Nanobody replacements against phosphoglycerate mutase

The target is phosphoglycerate mutase from Bacillota: MKKRAYIVRHGQTKFNVEKRCQGWKDSPLTQKGRQQAWQVHEYFSERGIRFDHAYSSDLQRAIDTMLIIVQGENVPCFTTPGLREMSFGKYDGWKHHDIPDVDRNTFFKSVGGETAEEAIVRAYRTIVQIMNRQGNDQVLFVSHGIPVSGLFYSLARKEGIEEVHDFRNGCILVYEVDGYDMELIDFIQTEREEFLL

The starting nanobody, numbered sequentially along its chain, is: EVQLVESGGGQVETGGSLRLSCQASGSTKRITNMAWFRQRPGKEREFVATIAWAGDIITYGSSVKGRFTISRDNAKSTVYLQMNSLKPEDTAVYYCYAHPGYPTSWGQGTQVTVSS

All structures and binding outcomes here are computed predictions, not measurements.

Q: After T50V/Y97H/Y102I, is the binder predicted to bind more or less avidly?

A: Far less avidly, it seems. In the starting binder, CDR2 residue T50 grazes target L67. In CDR3, Y97 hydrogen-bonds to the backbone and side chain of target Q60, and Y102 rests against target K25. The variant has no reliable pose, so no single replacement can be blamed. The starting design remains the reference, meaning the best design so far.

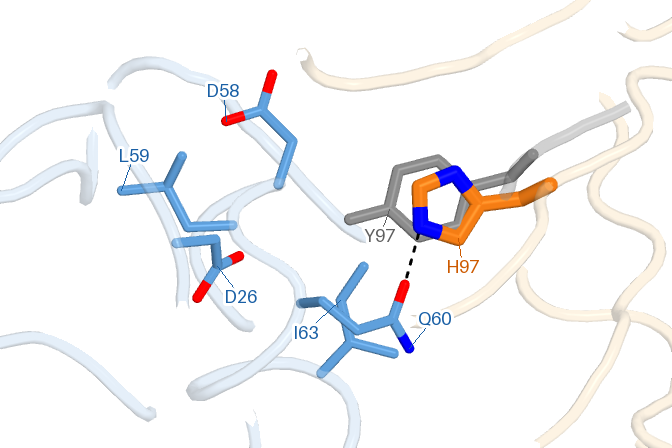
Y97H is shown near target Q60 and I63, with the old side chain gray, the new one orange and target residues blue. Each close-up shows one of several predicted models, with close polar atoms joined by dashes; the discussion ignores those that don't recur across predictions.

Q: Would the Y102W variant bind less well than the reference?

A: No, it is predicted to bind about as well. Tryptophan lies against target K25 as tyrosine does, but the pose shifts, and binder Y97 loses its packing and side-chain hydrogen bond with target Q60. The reference stands.

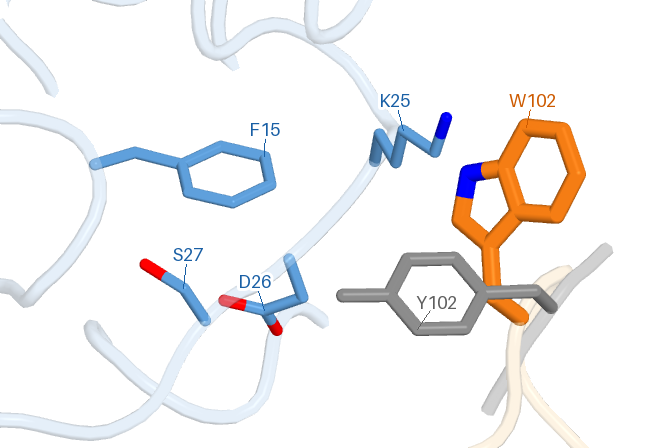
Y102W is shown near target F15, K25 and D26.

Q: What is the predicted effect of T50V/Y97I/Y102R on binding?

A: Strongly negative. Isoleucine cannot reproduce tyrosine's hydrogen bonding to target Q60, and arginine might repel target K25, but without a dependable pose these remain guesses. The variant is dropped.

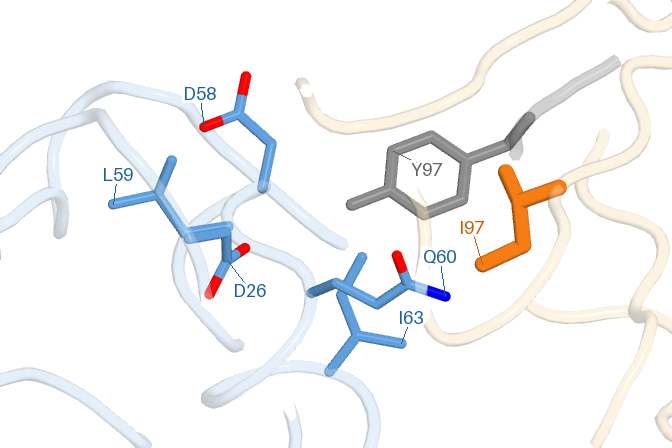
Y97I is shown near target Q60 and I63.

Q: Does the Y97F variant lose or gain predicted affinity?

A: Neither. Phenylalanine cannot hydrogen-bond to target Q60, but it still presses against that residue and also meets target I63. Binder Y102 loses its contact with target K25. The added nonpolar packing may offset these losses, and the reference is unchanged.

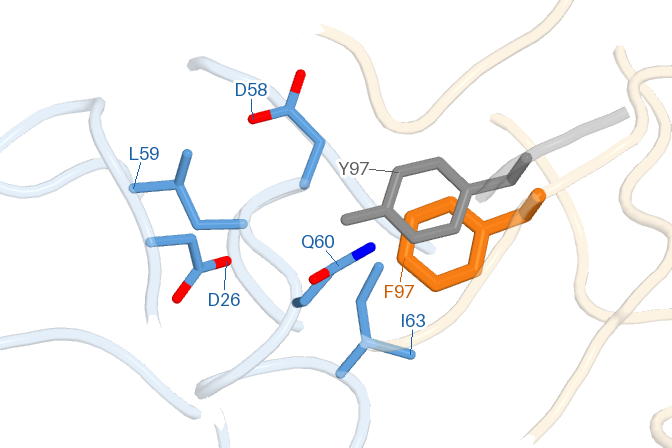
Y97F is shown near target Q60 and I63.

Q: After Y97W/P100Y/Y102D, is the binder expected to bind more or less avidly?

A: Far less avidly. The variant replaces the tyrosines that meet target Q60 and K25, along with a proline that makes no lasting contact but may shape CDR3. It cannot be placed with confidence, so the cause is unresolved and nothing is kept.

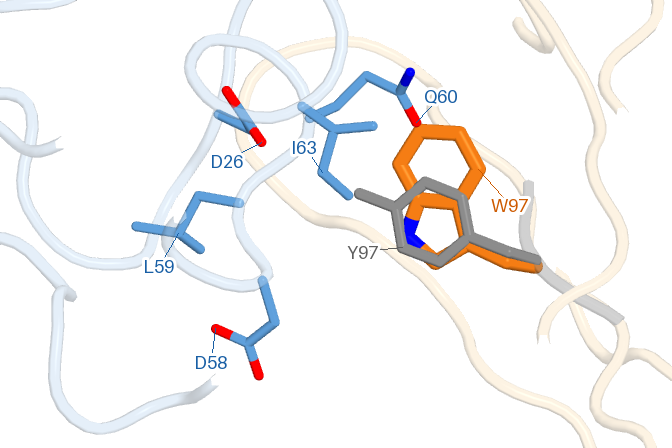
Y97W, laid onto the reference pose, is shown near target Q60 and I63.

Q: Would Y97H alone bind less well than the reference?

A: No, it is predicted to bind better. Histidine keeps a hydrogen bond to the side chain of target Q60, giving up tyrosine's packing and backbone bond there. A smaller polar residue may fit this site more comfortably. The poor showing of T50V/Y97H/Y102I therefore cannot be put down to histidine alone. Y97H becomes the reference.

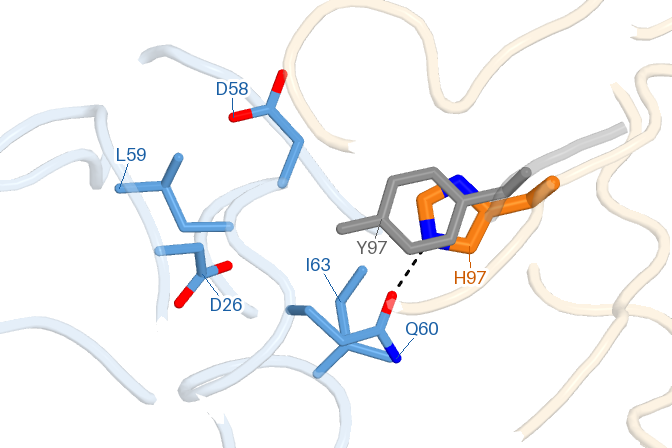
Y97H is shown near target D58, Q60 and I63.

Q: What is the predicted effect of T104H on binding?

A: Neutral. Neither residue at this CDR3 position stays in contact with the target. Binder H99 picks up packing against target D26, with no clear benefit, and the reference stands.

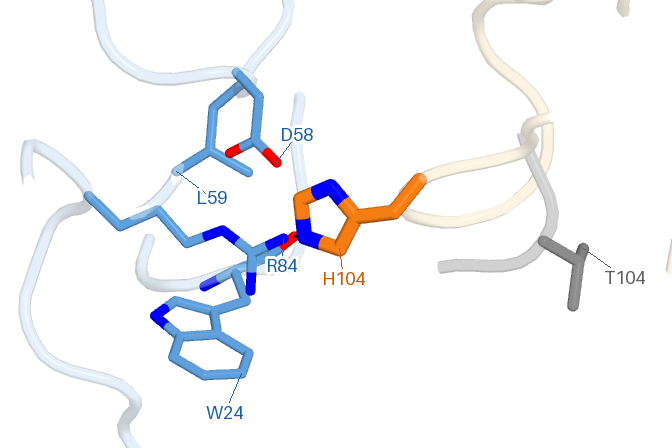
T104H is shown near target W24, L59 and R84, with the old binder laid onto the new pose.

Q: Does H97Y/Y102S lose or gain affinity relative to the reference?

A: It loses a great deal of predicted affinity. The restored tyrosine only brushes target Q60, where histidine forms a hydrogen bond. Serine gives up the contact that binder Y102 makes with target W24 in this reference. The pose also shifts, and binder framework residue F37 parts from target I63, so the damage may extend beyond CDR3. Neither replacement is kept.

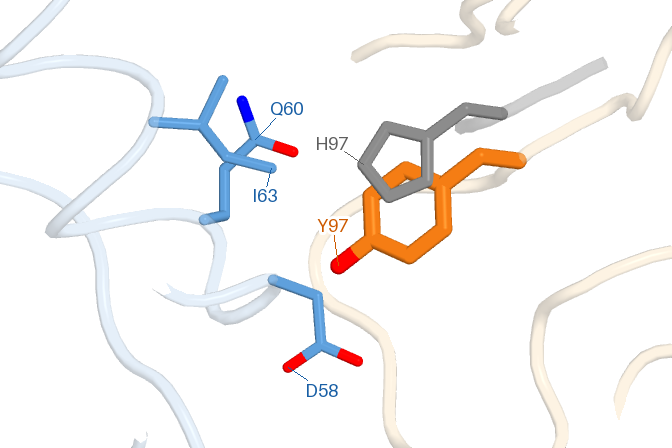
H97Y is shown near target D58, Q60 and I63.

Q: After H97Y/H99L/Y102W, does the modeled binder bind more or less avidly?

A: Less avidly, it seems. In a shifted pose, binder Y97 packs against target Q60 and I63 and hydrogen-bonds to D64. Binder W102 spreads along target K25 to P28, its backbone bonding to Q60. However, binder H97's bond and H99's packing with target Q60 are gone, and the leucine only grazes target D64. Broader contact need not mean a better fit, and the reference stands.

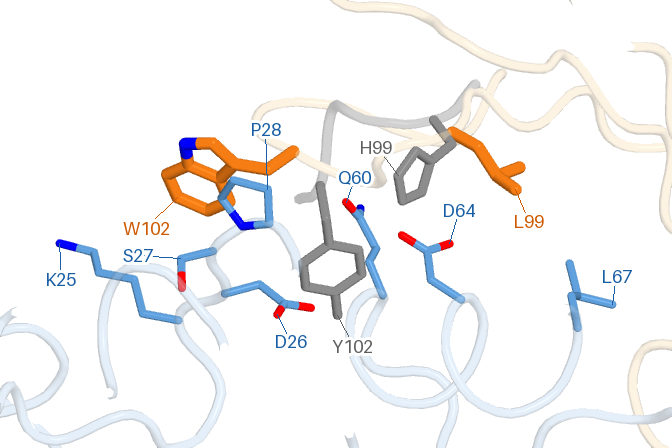
Y102W/H99L is shown near target K25, P28, Q60 and D64, with the old binder laid onto the new pose.

Q: Would the G55K/Y102G/T104H variant bind less well than the reference?

A: No, it is expected to bind better. None of the new residues, including K55 in CDR2, touches the target consistently. Glycine gives up tyrosine's contact with target W24, while binder H99 gains one with target D26. That gain also accompanies the neutral T104H alone, so the contacts do not explain the improvement. All three replacements enter the reference.

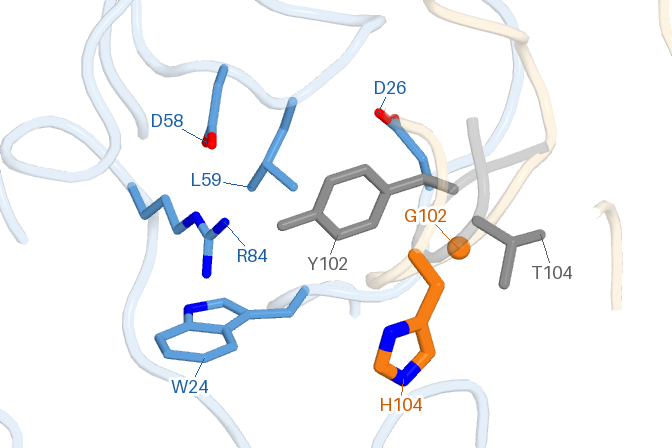
Y102G/T104H is shown near target W24, D26 and R84.

Q: What is the predicted effect of H97K/H99R on binding?

A: Positive. Lysine keeps the hydrogen bond to target Q60 and adds packing against I63. Where binder H99 meets target D26 and Q60, arginine lies against Q60 and D64, forming a salt bridge with the latter. Binder P103 also settles against target W24 and R84. Long, positively charged side chains plausibly suit this partly acidic surface, though neither replacement can be credited alone. This variant becomes the reference.

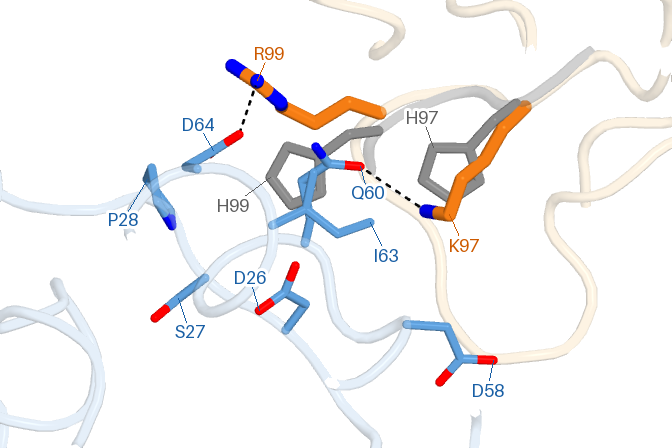
H97K/H99R is shown near target Q60, I63 and D64.

Q: Does the R99I/G102N/P103L variant lose or gain predicted affinity?

A: It loses heavily. Isoleucine still touches target Q60 but cannot form arginine's salt bridge with D64. Asparagine loses glycine's faint contact with target W24, while leucine meets target W24 and R84 as proline does. The missing salt bridge is a likely cause, though it is not isolated. The reference stands.

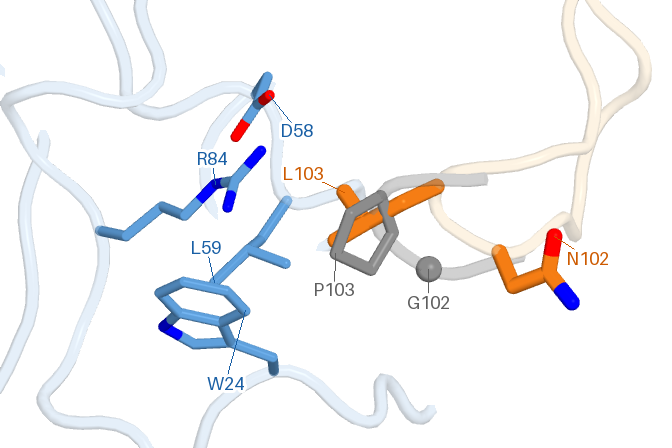
G102N/P103L is shown near target W24 and R84.

Q: After D56N/K97Y, is the binder predicted to bind more or less avidly?

A: Less avidly. Binder position 56, in CDR2, has no stable target contact either way. Tyrosine merely skims target Q60 and I63, losing lysine's hydrogen bond. Binder H104 gains packing with target L59 and Q60, but binder P103 leaves target W24 and R84. The variant is set aside.

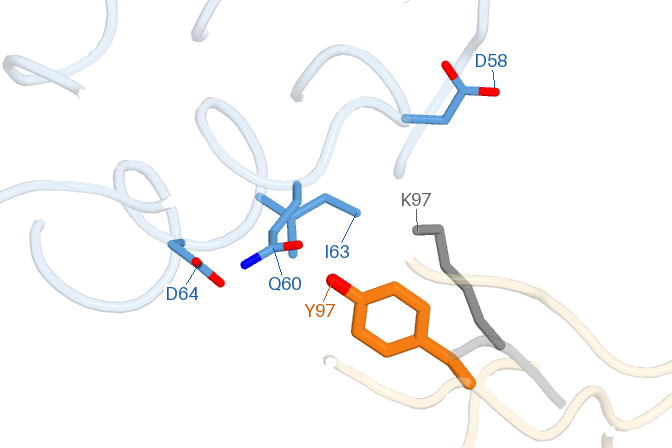
K97Y is shown near target Q60, I63 and D64.

Q: Would T32L/K97Y/P103E bind less well than the reference?

A: Yes, far less well in the prediction. In the reference, T32 in CDR1 has no lasting target contact, K97 bonds to target Q60, and P103 rests on target W24 and R84. Disturbing both CDR3 sites could be costly, but no trustworthy pose shows what happens. Nothing is carried forward.

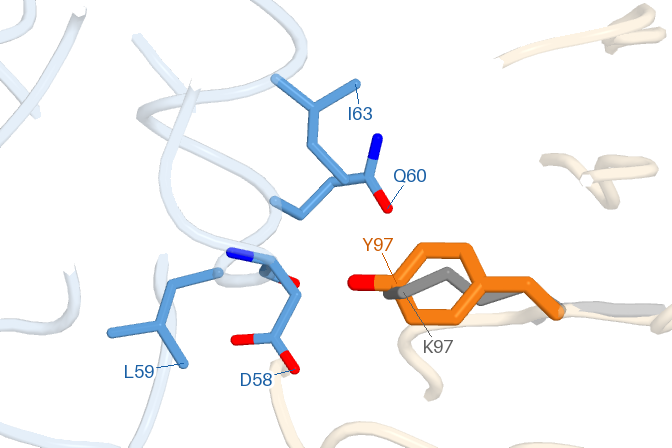
K97Y, laid onto the reference pose, is shown near target Q60 and I63.

Q: Does K97Y by itself lose or gain affinity relative to the reference?

A: It loses predicted affinity. Lysine's hydrogen bond to target Q60 and packing with I63 give way to glancing contacts, and binder P103 loses touch with target R84. This suggests that a slender, flexible side chain fits here better than a bulky ring. The reference keeps K97.

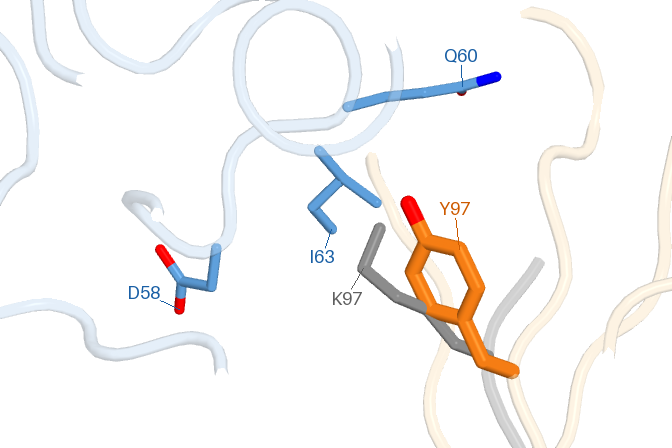
K97Y is shown near target D58, Q60 and I63.

The best design overall carries G55K/Y97K/H99R/Y102G/T104H. It is predicted to bind far better than the start, with moderate confidence in its modeled interface.

Its sequence is: EVQLVESGGGQVETGGSLRLSCQASGSTKRITNMAWFRQRPGKEREFVATIAWAKDIITYGSSVKGRFTISRDNAKSTVYLQMNSLKPEDTAVYYCKARPGGPHSWGQGTQVTVSS

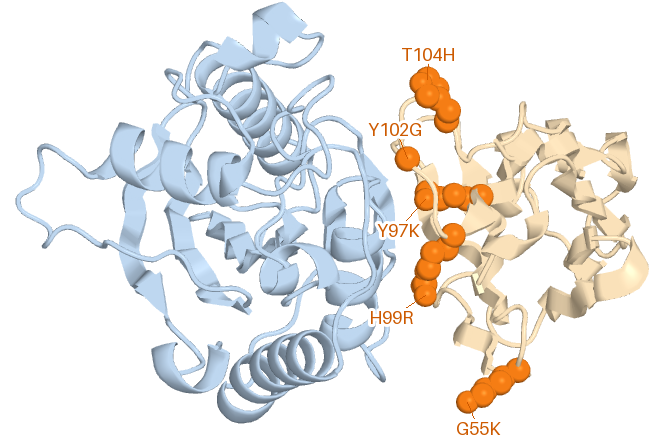
The final complex is shown with the target pale blue, the binder pale orange and side chains that differ from the start as orange spheres.

The predictions favor a binder that uses both framework and CDR3. In the framework, binder F37 packs against target I63 and T79, F47 against target L67 and C77, and W106 against target T79. Binder E44 and E46 rest on target F78, and E44 also touches target Y55 and forms a salt bridge with R133. Binder R45 and F47 pair backbones with target strand residues T79 and C77, while binder S62 meets target N74 and V75. These framework positions are never varied, so their tolerance is unknown.

In CDR3, the predictions favor lysine or histidine over tyrosine at 97, hydrogen-bonding to target Q60. On the weaker evidence of combined replacements, they also favor arginine at 99 to pair with target D64 and keeping proline at 103 against target W24 and R84. Position 102 needs no aromatic ring in the final design. They argue against returning to tyrosine at 97 and, more tentatively, against a nonpolar side chain at 99.